# Reshaping an antibody interface on a DUF2591 protein

The binder covered a strand-and-loop surface of a DUF2591 domain-containing protein from Pseudomonadota. The light chain (LC) of this antibody Fv lay across the strands, while the heavy chain (HC) met the neighbouring loops. All structures and binding outcomes here were computed, not measured.

Target sequence: MTDRELLERAARAAGIDAEFHPDEAYESEGMWLKGARSPDNSAYWNPLHDDGDALRLAVALRMNLVLVTFGASARCEDAPSKWADENLSATDDPYAATRRAIVRAAAAMCPTEGGEG

Starting design: VH: QVQLVQSGAELKKPGASVKLSCKASGYTFTKNYISWVKQATGQGLEWIGEISPKYGYSYYNEKFKGRATLTADKSTSTAYMELRSLRSEDSAVYFCARQSSNNGLDIWGTGTTVTVSS VL: DIQMTQSPSSLSASVGDRVTITCKASDHVYFHLAWYQQKPGQAPRLLISGVSTLQTGVPSRFSGSGTGKDYTLTISSLQPEDFATYYCQQSSLTSVTFGGGTKVEIK

Predicted complex (target, then binder):
């Protein structure tokens, strides 16, 4: 699953009205918040890269987090068996692993798999 | 009291389909996922899949994907598992089980025996 | 998918013995691990979830421990009603898998 797909599904799970904008010319890749028009407002939501966006996502979806020396794991309480695990041996960045676990757990709440036969 | 009541034994021929039922009582049906677990005679436990009755989302063990279909009926508090293209290795007891908020299967049905024979 | 290798496959013990059953996972399981007891002709019964949390009504002689890939169920003083088969189970986004089972026989 691509980062775009993860972000789109996570936004839907959280009820965030946004669309993906690739940042080819800027450093602000992510979900563009619909209605954001002012330079004084954050125009982008990206919990893969922003700690605050990730924490707010986890709170909004009532996530359980497991943070251990070898990685991070997250689940939504409404999907109790769907733990998203991120092993540290792949990245060595515990903040990135935690953000990714949160986003993957959120994306699991809006799965295309739910419709697969 | 919380319970899951499963449908009766089934005798099927290879190539047929079976649809098993699991009726929940004693709790709010939409608050918990329902898992389905296979146990062949003298064998261990094998997870088939699970369904969210609240959302209708279902998740499958890859071994059963394409042959198993999980559904839930909120109006009757009943979960269903359909297994298609039956073969002799599908002969087993099939359990439904409620998934607790602590990620364990805390309430189990008594199982439905499915026998597939020529 | 994460494979769960349970050992031993069977054991015999006397009433009062300390019994230890292990599960080894092919990858990290974090804390989403459960233990079940199953007697012949019955459905499994949840004993422990979240590695170490006893289900309501489970005797305190049962305990669970472990982290990473290695998990243990311990019965501190085996009782006659504890003869059964025991299973571990992990759950993750991509798979739910059980161990192969450990049959505990009482001498």
């Amino acid at each position: 699953m691509t980062d775009r797909e993860l972000l789109e599904r996570a936004a839907r799970a959280a009820g965030i009205d946004a669309e993906f904008h690739p940042d080819e010319a800027y450093e602000s890749e992510g979900m563009w918040l619909k209605g954001a028009r002012s330079p004084d407002n954050s125009a982008y939501w990206n919990p893969l890269h922003d700690d605050g966006d990730a924490l707010r996502l986890a709170v909004a979806l009532r996530m359980n987090l497991v943070l251990v020396t070898f990685g991070a794991s997250a689940r939504c309480e409404d999907a109790p068996s769907k733990w998203a695990d991120e092993n540290l041996s792949a990245t060595d960045d515990p903040y990135a692993a935690t953000r990714r676990a949160i986003v993957r757990a959120a994306a699991a709440m809006c799965p295309t798999e739910g419709g697969e036969g | 009291q919380v319970q899951l009541v499963q449908s009766g034994a089934e005798l099927k021929k290879p190539g047929a389909s079976v649809k098993l039922s699991c009726k929940a009582s004693g709790y709010t049906f939409t608050k918990n996922y329902i898992s389905w677990v296979k146990q062949a005679t003298g064998q261990g436990l094998e997870w088939i899949g699970e369904i969210s009755p609240k959302y209708g989302y279902s998740y499958y063990n890859e071994k059963f994907k394409g042959r198993a279909t999980l559904t839930a009926d909120k109006s009757t508090s009943t979960a269903y598992m359909e297994l298609r293209s039956l073969r002799s290795e599908d002969s087993a007891v099939y359990f439904c089980a409620r998934q607790s908020s602590n990620n364990g299967l805390d309430i189990w049905g008594t199982g439905t025996t499915v026998t597939v024979s020529s | 998918d994460i494979q769960m290798t349970q050992s031993p496959s069977s054991l015999s013990a006397s009433v009062g013995d300390r019994v230890t059953i292990t599960c080894k996972a092919s990858d990290h399981v974090y804390f989403h691990l459960a233990w079940y007891q199953q007697k012949p002709g019955q459905a499994p019964r949840l004993l422990i979830s979240g590695v170490s949390t006893l289900q309501t009504g489970v005797p305190s002689r049962f305990s669970g421990s472990g982290t990473g890939k290695d998990y243990t169920l311990t019965i501190s003083s085996l009782q006659p009603e504890d003869f059964a088969t025991y299973y571990c189970q992990q759950s993750s986004l991509t798979s739910v898998t059980f161990g192969g089972g450990t049959k505990v026989e009482i001498k």

Residues are numbered sequentially along each chain, and those without an HC or LC label belong to the target.

## 1. HC Y55->Q

With HC Y55->Q in CDR-H2, the modelled interaction stayed about the same. The tyrosine had hydrogen-bonded to target D78 and packed against M109, whereas glutamine only grazed them. Either those contacts contributed little, or new packing by LC H28 on N87 and LC L93 on A108 compensated. The starting design remained the running best.

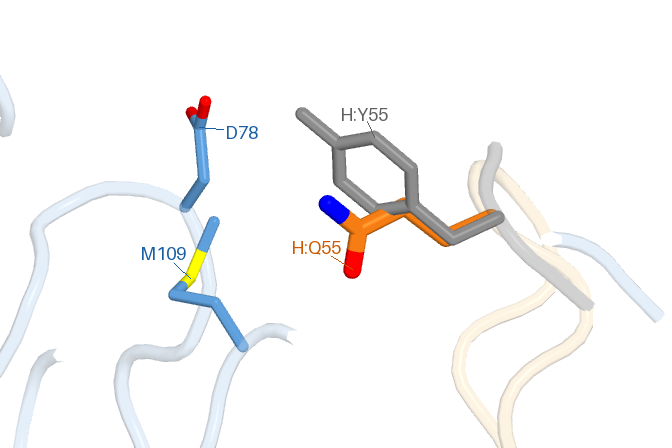
HC Y55->Q beside target D78 and M109, with the old side chain gray, the new one orange and target residues blue. These views use one predicted model apiece and draw its polar contacts as dashes; the text goes by what most predictions agree on, which may be fewer bonds.

## 2. HC Y55->F, HC Q99->M and LC Y30->F

Together, HC Y55->F, HC Q99->M and LC Y30->F strengthened the modelled interaction. In CDR-H2, HC F55 kept the packing on target M109 but had no hydroxyl for D78. In CDR-H3, methionine gave up the glutamine's hydrogen bond to S81. In CDR-L1, LC F30 still lay over V68, F70, G71, A72, S73 and D85, without the tyrosine's bonds to N87 and the E86 backbone.

Elsewhere, HC K54 lost its salt bridge to D78 and HC E50 its bond to S81, while packing appeared on P80, N87 and A108. Burying a polar group costs it its water, so these hydrogen bonds may have offered little net benefit. No single change could be credited, and all three entered the running best.

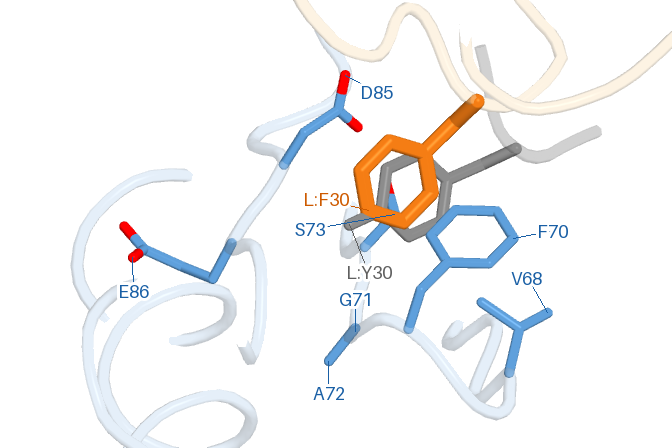
LC Y30->F with target V68, F70, G71, A72, S73, D85 and E86.

## 3. HC N103->T

The CDR-H3 change HC N103->T left the modelled interaction essentially level. Asparagine had hydrogen-bonded to target W83 and the S81 backbone, while the shorter threonine kept only the packing on S81. Those bonds appeared dispensable, although regained contacts with D78 may have masked a cost. The change was not kept.

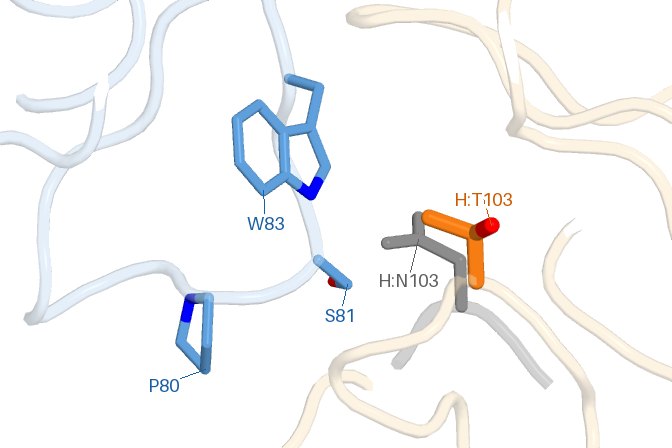
HC N103->T near target P80, S81 and W83.

## 4. HC K54->T

HC K54->T made no appreciable difference to the modelled interaction. In the running best, this CDR-H2 lysine only brushed target D78, and threonine found no steady partner. Removing the positive charge probably cost little because its salt bridge was already absent. Lysine stayed.

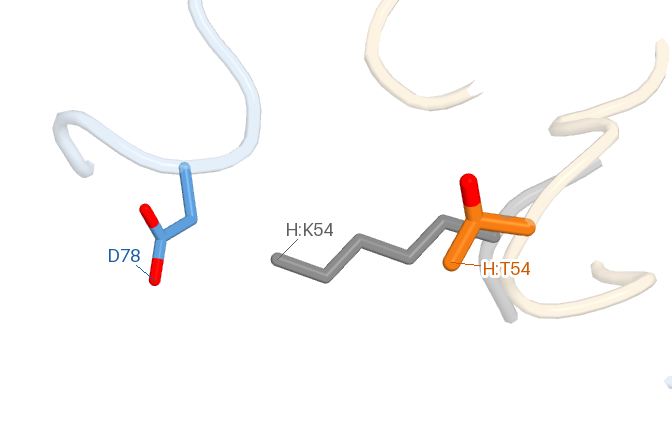
HC K54->T beside target D78.

## 5. HC S100->D, HC S101->T and LC F30->L

Combining HC S100->D, HC S101->T and LC F30->L made the modelled interaction much weaker. No reliable pose emerged, so the new contacts could not be read. Previously, in CDR-H3, HC S100 had grazed target S81, and HC S101 had packed on P80 and bonded to R75 through its backbone. Aspartate may have brought an unpaired charge to the interface, or leucine may have covered the strands less well than the flat ring of LC F30. The candidate could not separate these possibilities and was discarded.

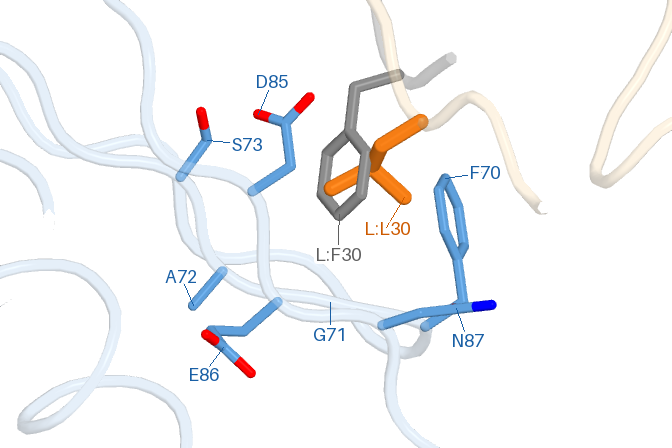
LC F30->L with target F70, G71, A72, S73, D85, E86 and N87.

## 6. HC S101->T

On its own, HC S101->T held the modelled interaction steady. Threonine preserved both the backbone bond to target R75 and the packing on P80, so its extra methyl group evidently fitted. This pointed to the other two changes, or to the combination, as the cause of the loss in candidate 5. The running best retained serine.

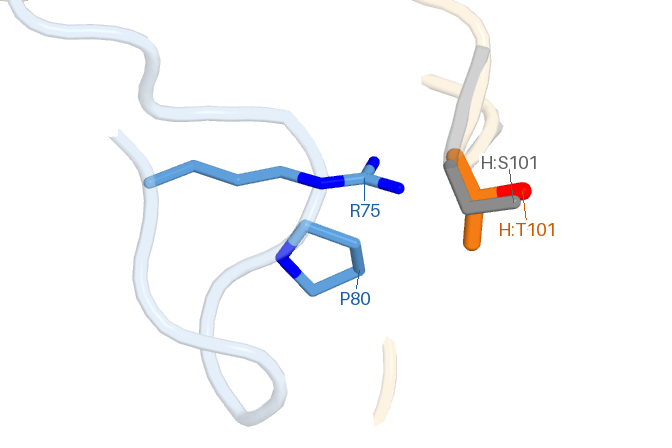
HC S101->T beside target R75 and P80.

## 7. HC E50->R

After HC E50->R in CDR-H2, the modelled interaction weakened sharply. Glutamate had formed a salt bridge with target K82, and with arginine the binder could not be placed with confidence. The change removed the lysine's negative partner and introduced a bulky like charge, either of which could have been responsible. It was rejected.

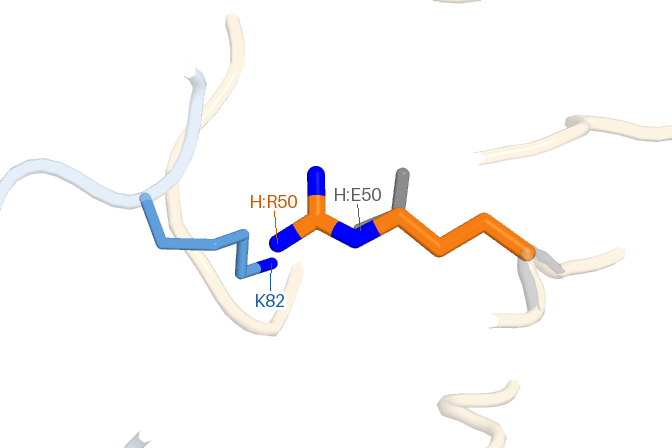
HC E50->R near target K82, with the variant overlaid on the earlier design's pose.

## 8. HC Y59->F

The modelled interaction hardly moved with HC Y59->F in CDR-H2. Tyrosine had packed on target K82 and E116, and phenylalanine packed on K82 and P111. Either ring could rest against the lysine's hydrocarbon stem, suggesting that the hydroxyl was optional. The running best was unchanged.

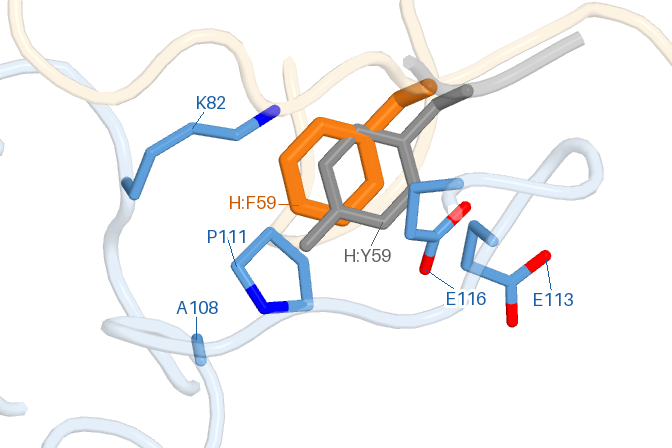
HC Y59->F with target K82, A108, P111, E113 and E116.

## 9. HC Y33->N

HC Y33->N in CDR-H1 gave a modelled interaction of similar strength. The tyrosine's packing on target K82 gave way to faint contact with S81 and K82, while HC K54 and HC F55 engaged D78. In this setting the ring seemed replaceable, but asparagine brought no gain and was not adopted.

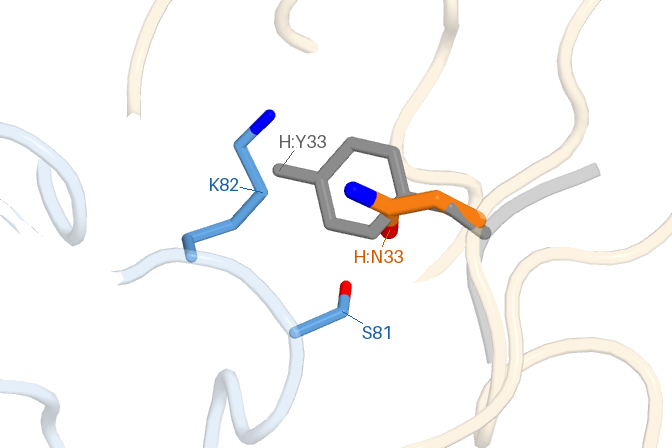
HC Y33->N beside target S81 and K82.

## 10. HC Y57->P

The modelled interaction grew stronger with HC Y57->P in CDR-H2. Tyrosine had packed against target M109 and P111, whereas proline merely skimmed R9. The pose shifted, however: HC K54 gained a backbone-to-backbone hydrogen bond with T112, and HC F55 added packing on D78 and A79, while the LC lost packing on N87 and A108.

Proline restricts the backbone and is much smaller than tyrosine, so it may have helped by letting the loop settle differently against the target. This candidate became the running best.

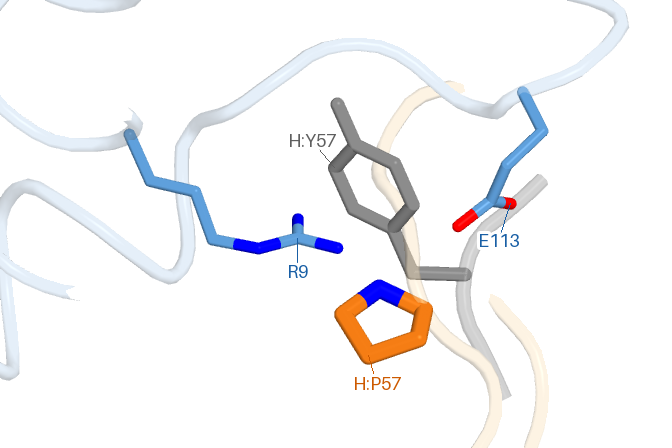
HC Y57->P near target R9 and E113, with the old binder overlaid on the new pose.

## 11. HC K54->I, HC F55->T and HC S101->M

The set HC K54->I, HC F55->T and HC S101->M left the modelled interaction far weaker. Neither new CDR-H2 residue held a steady contact, so the backbone bond to target T112 and the packing on D78, A79 and M109 vanished. HC M101 still touched P80 but lost the bond to R75. HC G56 also lost a backbone bond to C110, and HC Y59 left K82.

Isoleucine and threonine both branch close to the backbone and may have disturbed the loop's fit. Other replacements at these three positions had been tolerated before the pose shifted, and no one change could be blamed. None was kept.

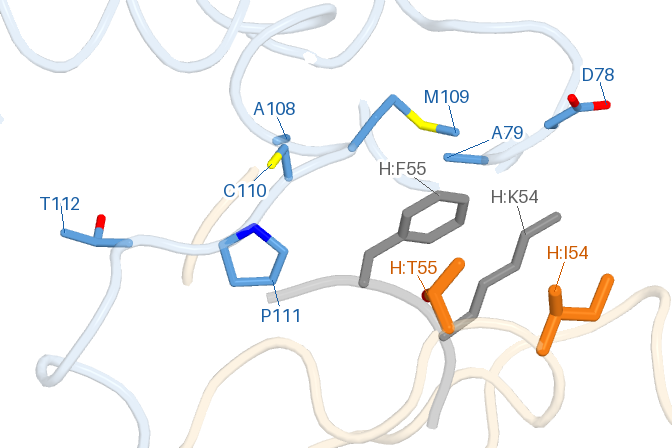
HC F55->T and HC K54->I with target D78, A79 and A108 through T112.

## 12. HC E50->S

HC E50->S greatly weakened the modelled interaction. Serine, short and neutral, could not replace the salt bridge to target K82, and no trustworthy pose was found. Since arginine had fared similarly, loss of the negative charge was the simplest shared explanation. Glutamate remained.

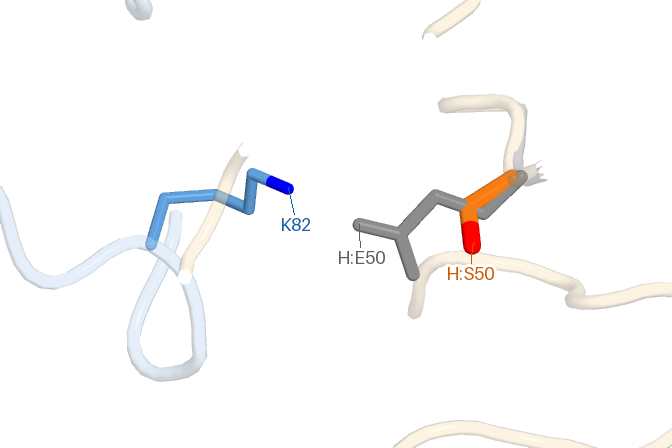
HC E50->S near target K82, with the variant overlaid on the earlier design's pose.

## 13. HC Y33->I

With HC Y33->I, the modelled interaction became much weaker. Isoleucine still packed on target K82, but CDR-H2 lost its backbone bonds to C110 and T112, along with the packing of HC Y59 on K82. The local contact did not explain this. Asparagine had been tolerated in the earlier pose, so perhaps the branched side chain displaced the neighbouring loop, or the shifted pose depended more on tyrosine. The change was dropped.

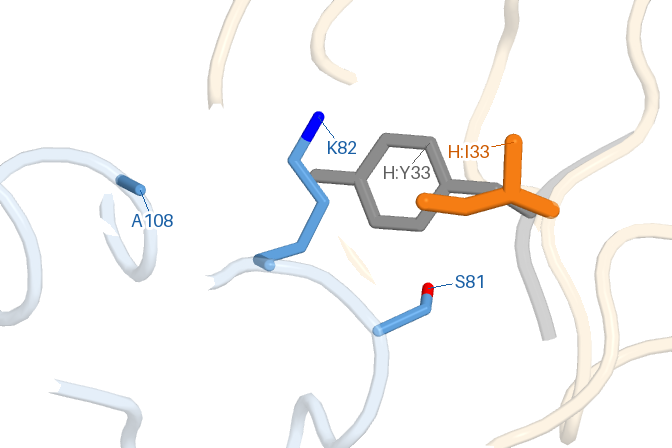
HC Y33->I with target S81, K82 and A108.

## 14. HC G56->T

HC G56->T in CDR-H2 produced a stronger modelled interaction. Glycine had offered only its backbone bond to target C110. Threonine kept that bond, added a side-chain bond to the C110 backbone, engaged R9 through both backbone and side chain, and packed on T112. Its hydroxyl can both donate and accept hydrogen bonds, which probably suited this polar site. The change joined the running best.

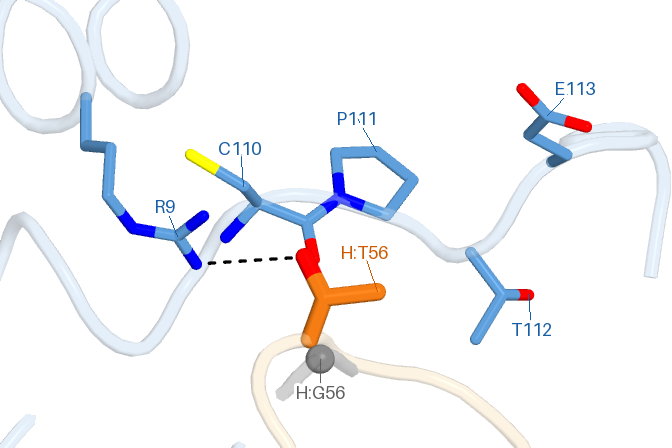
HC G56->T with target R9, C110, P111, T112 and E113.

## The resulting design

Candidate 14 was the best overall, carrying HC Y55->F, HC G56->T, HC Y57->P, HC Q99->M and LC Y30->F. Its modelled interaction was far stronger than the starting design's, and its interface was predicted with confidence.

Final design: VH: QVQLVQSGAELKKPGASVKLSCKASGYTFTKNYISWVKQATGQGLEWIGEISPKFTPSYYNEKFKGRATLTADKSTSTAYMELRSLRSEDSAVYFCARMSSNNGLDIWGTGTTVTVSS VL: DIQMTQSPSSLSASVGDRVTITCKASDHVFFHLAWYQQKPGQAPRLLISGVSTLQTGVPSRFSGSGTGKDYTLTISSLQPEDFATYYCQQSSLTSVTFGGGTKVEIK

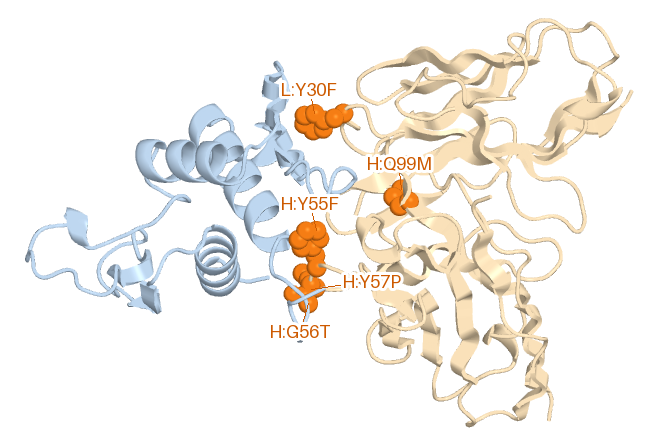
The whole final complex, with the target pale blue, the binder pale orange and side chains that differ from the start as orange spheres.

## What this target wants from a binder

The predictions favored an acidic side chain at HC 50 to pair with target K82, which was also flanked by HC Y33, HC Y59 and LC L93. In CDR-H2, they favored proline at HC 57 and a small hydrogen-bonding threonine at HC 56, with the loop's backbone bonded to C110 and T112.

The best models also placed aromatic rings at HC 55, against D78, A79 and M109, and at LC 30, across the strands, although neither ring's value was isolated. LC H32 and LC D27 kept their hydrogen bonds to D85 and N87. HC 54, 59, 101 and 103 each accepted a substitution before the pose shifted, without benefit.

The predictions argued against removing or reversing the charge at HC 50, placing isoleucine at HC 33, and repeating the combinations in candidates 5 and 11.